A valine on one helix of Protein TonB from Sphingomonadaceae offers a small nonpolar foothold among charged neighbors, and a 92-residue helical minibinder is modelled against it. All structures and binding effects here come from computation, not measurement.

Target sequence: MKSQHLKTLACLSLFGTWPAMAQNTSPFGEAIKDYGGATLLTPRWLSVADYPRKALEGEISGRVVVAFDINAKGRVENCEVKSSSGHKALDVVPCRSLERKARFASPTDDAGTPQTTGGVVSVDFWIPE

Starting binder: MSPEERLASLMDELADILKSFSERPPDEAEEQLLLALMYAIRELGRKNPDISKTKDYVRDAIEKLKDADLDNAEDIREVFEELLDALDAVQQ

Co-folded model of the target and the binder:
């Protein structure tokens, strides 16, 4: 009853639009994002299309930690799994998606020359209820 | 083909549609479509799927498809409509 007053103007519009038309929650969480000074240009390098079908059907979840190089052209190379989710199907996804789809603006030196750097990402594969 | 076998075949088509987006980062409209499909696939994969809930996800995907500027949108919509029909048949 008291919260009703705080949300009178926004309450109907905020909660009235959520029950039937709420955005479906992304199945990906991120606990670590370290790009070594590079700027991510492709925020959706990991998308729902990358979630393995059998893992979706089986509701298989887990966390994968990967480490990689970002070359001077802003592309990912030499990606390795540093911490396994316990599921090979999930483990292969972040490196594959990063190498195919991630694009960065690499950091520059004092002369403006793009430099190689390294990154670390953790990906939580999780399907909300 | 039994209704269950037809549904499984359509689920394979649905998964192929989802996979066809794996080569490049989707735009926001495409991601919303893919999320709806993901939840439909997940629900159908459960031990006791909620068919009504699955139909809601498929209808949501049809709406999201209108916002995604896809050359093959008509072909995709047809698969979604066939999927709704198959889900109705399983409920009978």
């Amino acid at each position: 009853m008291k919260s009703q007053h705080l949300k009178t103007l926004a309450c109907l519009s905020l909660f009235g639009t959520w029950p039937a038309m709420a955005q479906n929650t992304s199945p990906f969480g991120e606990a670590i994002k370290d790009y070594g000074g590079a700027t991510l240009l492709t925020p959706r390098w990991l998308s729902v299309a990358d979630y393995p079908r059998k893992a979706l059907e089986g509701e298989i979840s887990g966390r994968v930690v990967v480490a990689f190089d970002i070359n001077a052209k802003g592309r990912v190379e030499n990606c390795e799994v540093k911490s396994s989710s316990g599921h090979k199907a999930l483990d292969v996804v972040p490196c594959r998606s990063l190498e195919r789809k991630a694009r960065f603006a690499s950091p520059t030196d004092d002369a403006g020359t793009p430099q190689t750097t390294g990154g670390v990402v953790s990906v939580d594969f999780w399907i909300p209820e | 083909m039994s209704p269950e076998e037809r549904l499984a075949s359509l689920m394979d088509e649905l998964a192929d549609i989802l996979k066809s987006f794996s080569e490049r980062p989707p735009d926001e409209a495409e991601e919303q479509l893919l999320l709806a499909l993901m939840y439909a696939i997940r629900e159908l994969g459960r031990k006791n799927p909620d068919i009504s809930k699955t139909k809601d996800y498929v209808r949501d995907a049809i709406e999201k498809l209108k916002d995604a500027d896809l050359d093959n949108a008509e072909d995709i919509r047809e698969v979604f409509e066939e999927l709704l029909d198959a889900l109705d048949a399983v409920q009978q």

That valine, the target's V48, meets L34, L35 and M38 of the binder's second helix. Around it, binder D12 forms a salt bridge with target R53, and binder R42 and R46 pair with target E59. Each candidate carries mutations to the template, the best binder so far, and is compared with it.

## Candidate 1: P26V and Y39L

The P26V, Y39L mutant is classed as lowering predicted affinity. Binder P26 rests against target R44 and S47, which valine only grazes. Binder Y39 lies against target N24, T25, I127 and P128 and hydrogen-bonds to the T25 backbone, whereas leucine just brushes P128. Either loss could be responsible, and the template stays.

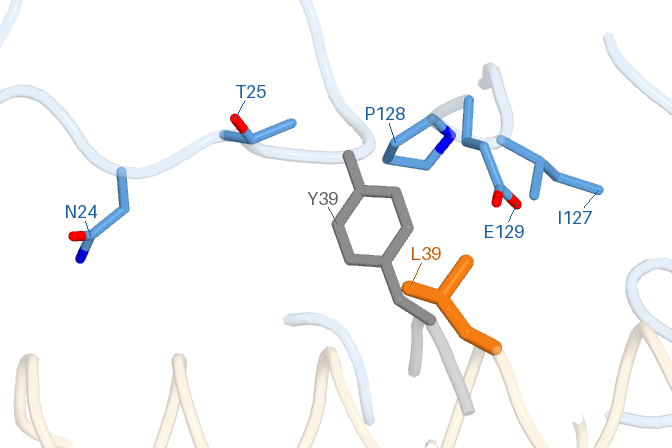
Y39L near target N24, T25, I127 and P128, with the old side chain gray, the new one orange and target residues blue. Here and below, any dashes link polar atoms that lie close in one sampled model; some don't hold up in repeat predictions, and the text doesn't count them.

## Candidate 2: R24M

The interaction made by the R24M variant is predicted to lose strength against the template. Arginine and methionine in this binder loop both make only glancing contact with target K101, so the contacts do not explain the decline.

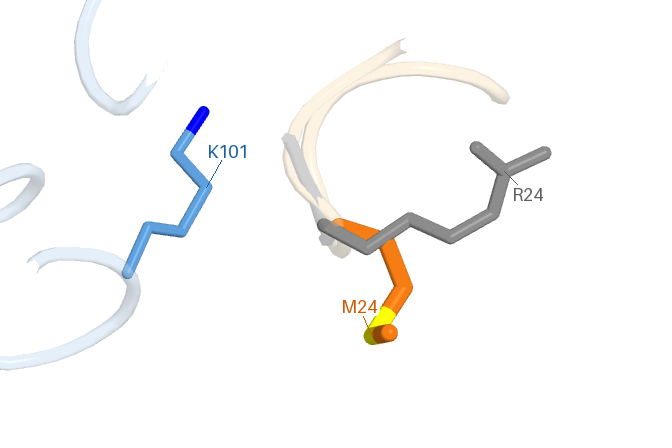
R24M beside target K101.

## Candidate 3: A36P

With A36P, the binder is expected to hold the target more avidly. Both residues merely skim target N24 from the second helix, while binder R42 gains contact with target L56. Proline usually strains a helix and might subtly reposition this one, but the cause is uncertain. A36P enters the template.

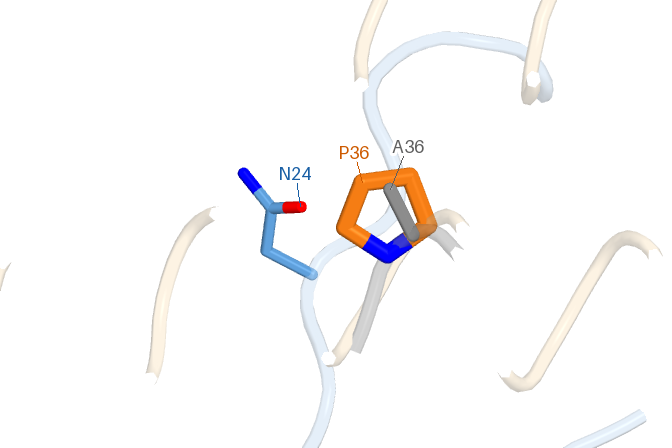
A36P beside target N24.

## Candidate 4: L18F

For L18F, the direction of predicted binding is upward. From the first helix, leucine touches target A49, while phenylalanine spans V48, A49 and L56. The larger ring plausibly covers this nonpolar patch better, outweighing losses that include binder Y39's hydrogen bond and binder R42's salt bridge. L18F is carried forward.

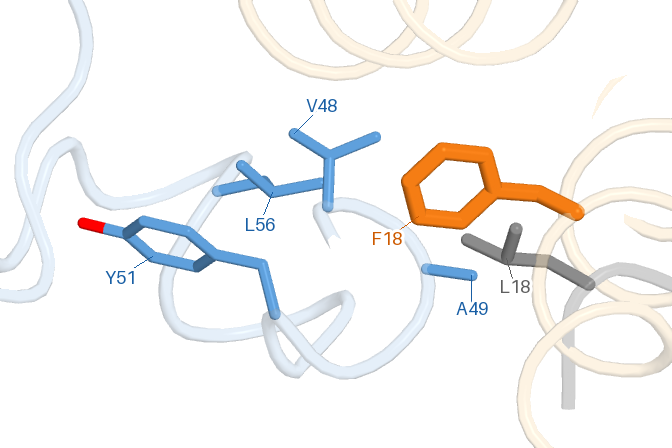
L18F among target V48, A49, Y51 and L56.

## Candidate 5: Q32D and Y39L

The Q32D, Y39L mutant is classed as enhancing predicted affinity. Binder position 32 has no lasting target contact with either residue. Leucine at 39 loosens the tyrosine's contact with target I127 and P128, while binder E31 settles against target R44.

Y39L also appears in the weaker first candidate, but with a different partner and a tyrosine that still had a hydrogen bond to lose. Neither mutation can be credited alone, and both join the template.

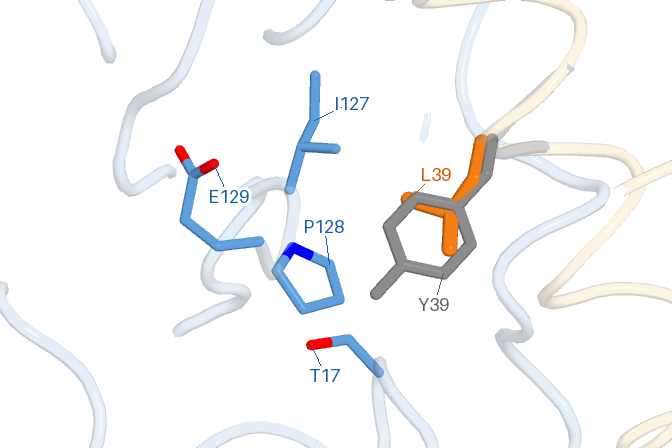
Y39L near target I127, P128 and E129.

## Candidate 6: I41K

The interaction made by the I41K variant is predicted to lose much of the template's strength. Binder I41 lies against target L56, and with lysine no reliable bound arrangement emerges. A charge probably suits this nonpolar contact poorly, especially near target R53.

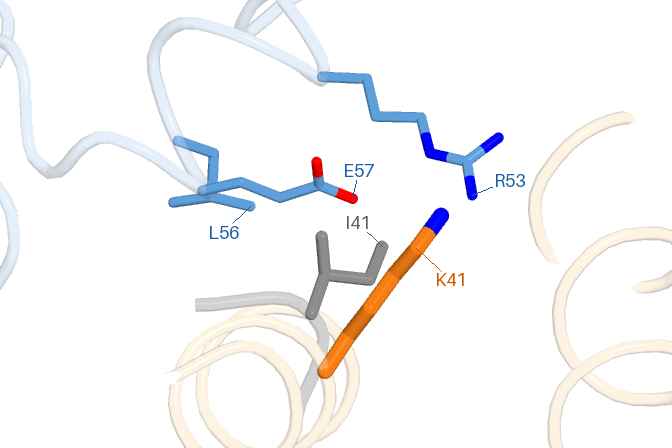
I41K near target R53, L56 and E57.

## Candidate 7: F21W

With F21W, the binder is expected to hold the target far less avidly. Either ring, on the first helix, only grazes target A49. The contacts offer no explanation, though the bulkier tryptophan might disturb the binder's own packing.

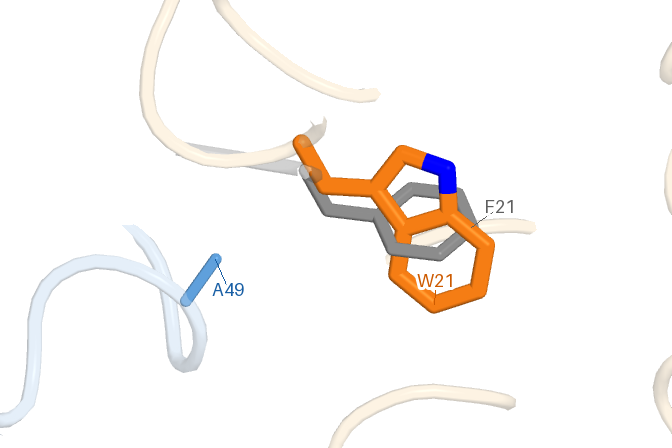
F21W beside target A49.

## Candidate 8: F21M

For F21M, predicted binding moves downward, though less steeply than with tryptophan. Methionine keeps the same faint contact with target A49. Since a flexible chain and a larger ring both fall short, phenylalanine's particular shape may matter.

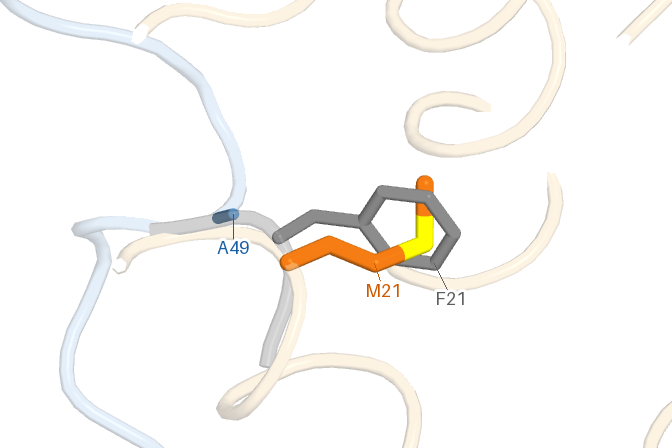
F21M beside target A49.

## Candidate 9: E31F and L34I

The E31F, L34I mutant is classed as sharply reducing predicted affinity. Phenylalanine at 31 lies against target R44 and S47 but cannot keep glutamate's salt bridge with R44. Isoleucine at 34 retains leucine's contacts with target V48 and A49. The lost charge pair is a likely contributor, although the two effects cannot be separated.

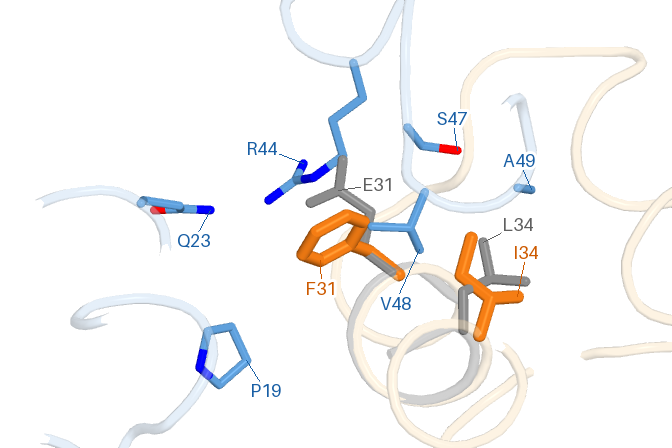
E31F and L34I near target R44, S47, V48 and A49, with the old binder laid onto the new pose.

## Candidate 10: L35I

The interaction made by the L35I variant is computed to be weaker than the template's. Leucine lightly touches target V48 and P128, isoleucine only V48, and binder E31 no longer nestles against target R44. Branching close to the backbone may fit this stretch of helix less well.

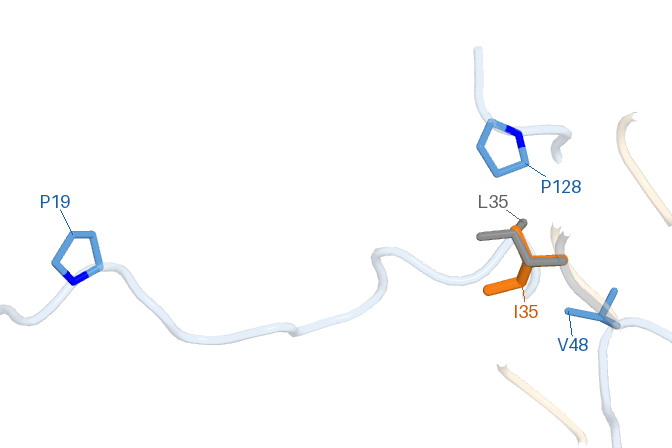
L35I near target P19, V48 and P128.

## Candidate 11: G45Y

With G45Y, the binder is predicted to hold the target much less avidly. Glycine, at the end of the second helix, scarcely meets target E57, whereas tyrosine presses on R53 and E57. Elsewhere, binder E31 loses its salt bridge with target R44, and binder S22 and P25 lose contacts. The added bulk may shift the binder, so that a local gain costs more across the interface.

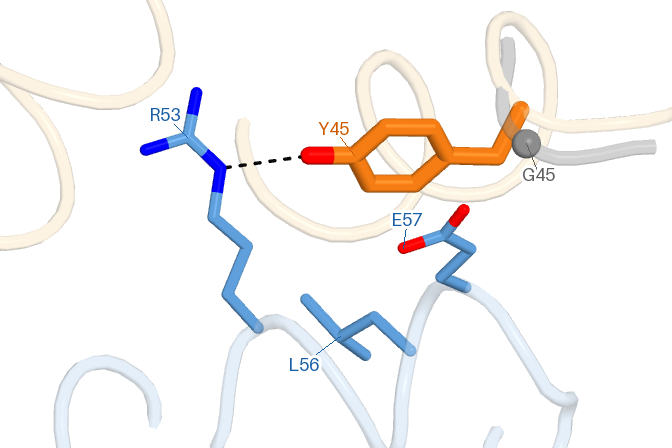
G45Y near target R53, L56 and E57.

## Candidate 12: E31H

For E31H, the direction of predicted binding is downward. Histidine still touches target R44 but lacks the negative charge for a salt bridge, and a new pairing of binder E23 with target R100 does not make up the difference. This single mutation supports the inference that R44 favors an acidic partner.

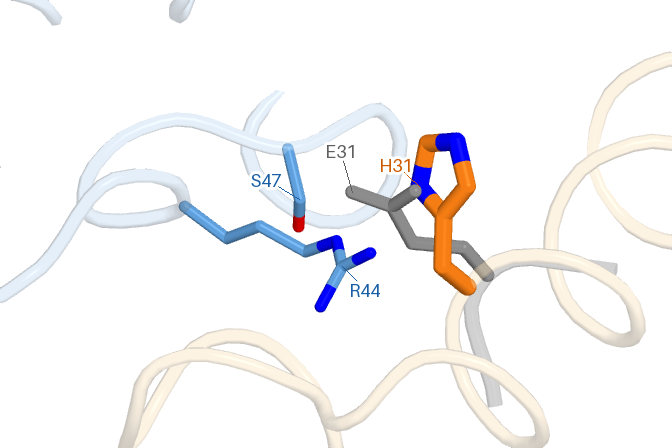
E31H beside target R44 and S47.

## Candidate 13: R46M

The R46M mutant is classed as greatly reducing predicted affinity. Binder R46 reaches from a loop to form a salt bridge with target E59. Uncharged methionine cannot do so, and the variant has no dependable bound pose, suggesting that the charge pair anchors this edge.

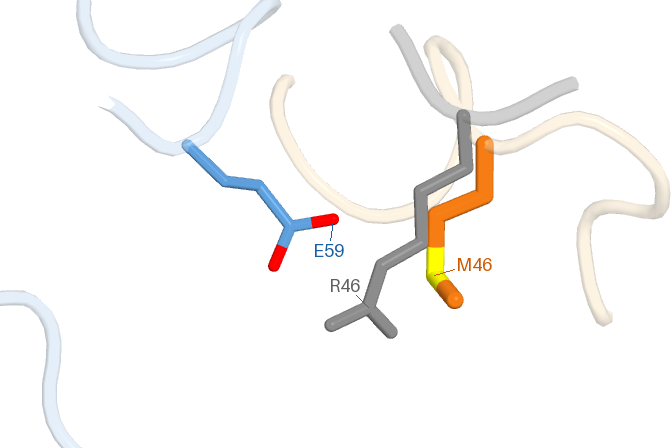
R46M near target E59, with the variant laid onto the earlier design's pose.

## Candidate 14: F18L

The interaction made by the F18L variant is predicted to fall far below the template's in strength. The restored leucine touches target V48 and A49 but misses L56, and binder S22, L34 and M38 each lose contact with part of the site. This reversal agrees with the fourth candidate: the ring's reach seems to hold the nonpolar center together.

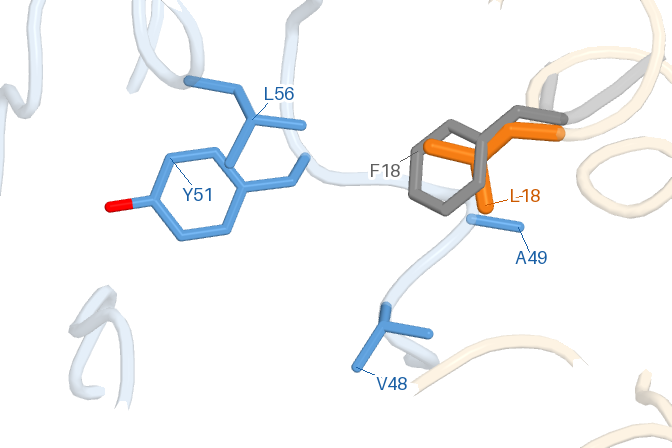
F18L among target V48, A49, Y51 and L56.

## Candidate 15: P25Y

With P25Y, the binder is expected to hold the target far less avidly. Proline, in the loop between the first two helices, sits against target R44 and K101. Tyrosine yields no trustworthy placement of the binder, perhaps because it is too large or leaves the loop less rigid.

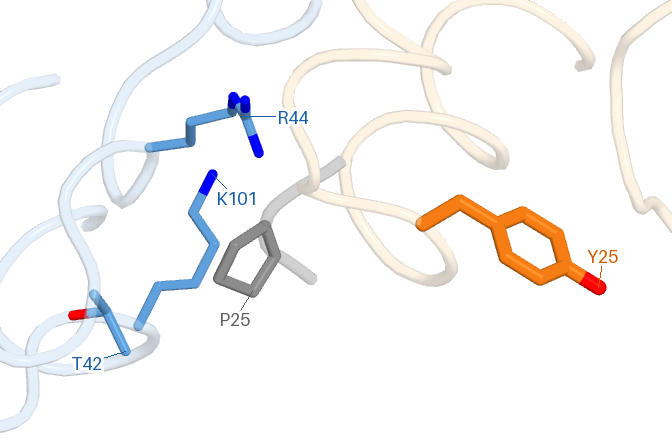
P25Y near target T42, R44 and K101, with the variant laid onto the earlier design's pose.

## Candidate 16: F21H

For F21H, predicted binding moves steeply downward. Histidine gives up the slight contact with target A49, while binder F18 leaves target V48 and A49 and binder A15 leaves target R53. With all three replacements faring worse, F21 may act mainly by supporting the first helix in its binding position.

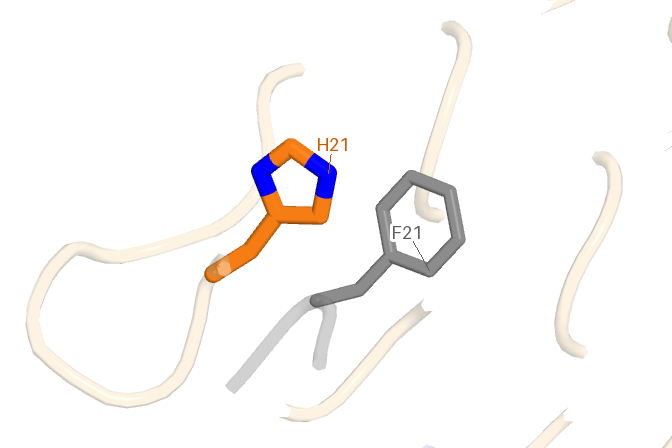
F21H, with the old binder laid onto the new pose and no target residue close enough to be drawn.

## What the target asks of a binder

The best design is the fifth candidate, carrying L18F, Q32D, A36P and Y39L. It is predicted to bind far better than the starting binder, through a confidently modelled interface.

Final binder: MSPEERLASLMDELADIFKSFSERPPDEAEEDLLLPLMLAIRELGRKNPDISKTKDYVRDAIEKLKDADLDNAEDIREVFEELLDALDAVQQ

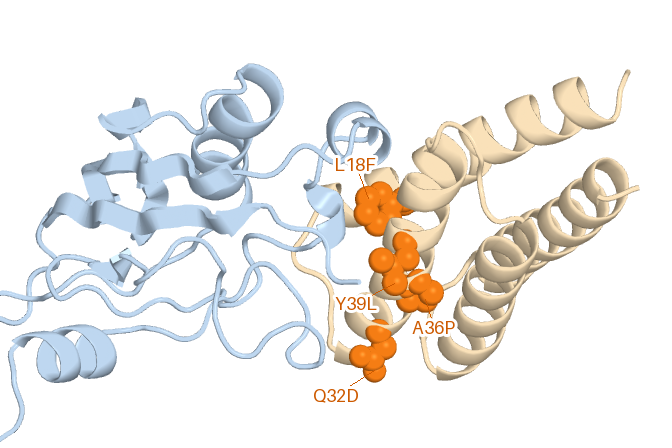
The final complex, with the target pale blue, the binder pale orange and side chains that differ from the start as orange spheres.

The predictions favor a nonpolar center over target V48, A49 and L56, supplied by phenylalanine at binder position 18 together with L34, M38 and I41. Around it they favor complementary charges: binder E31 for target R44, and binder R46 for target E59. Binder D12 and R42 also form salt bridges, with target R53 and E59 respectively, though neither is tested by mutation.

They also favor keeping the binder's compact P25 and G45, along with F21, R24 and L35, which matter despite little direct contact. The changes to avoid are a positive charge facing target L56, loss of the charge at binder 31 or 46, a smaller side chain at 18, and a bulky ring at 25 or 45.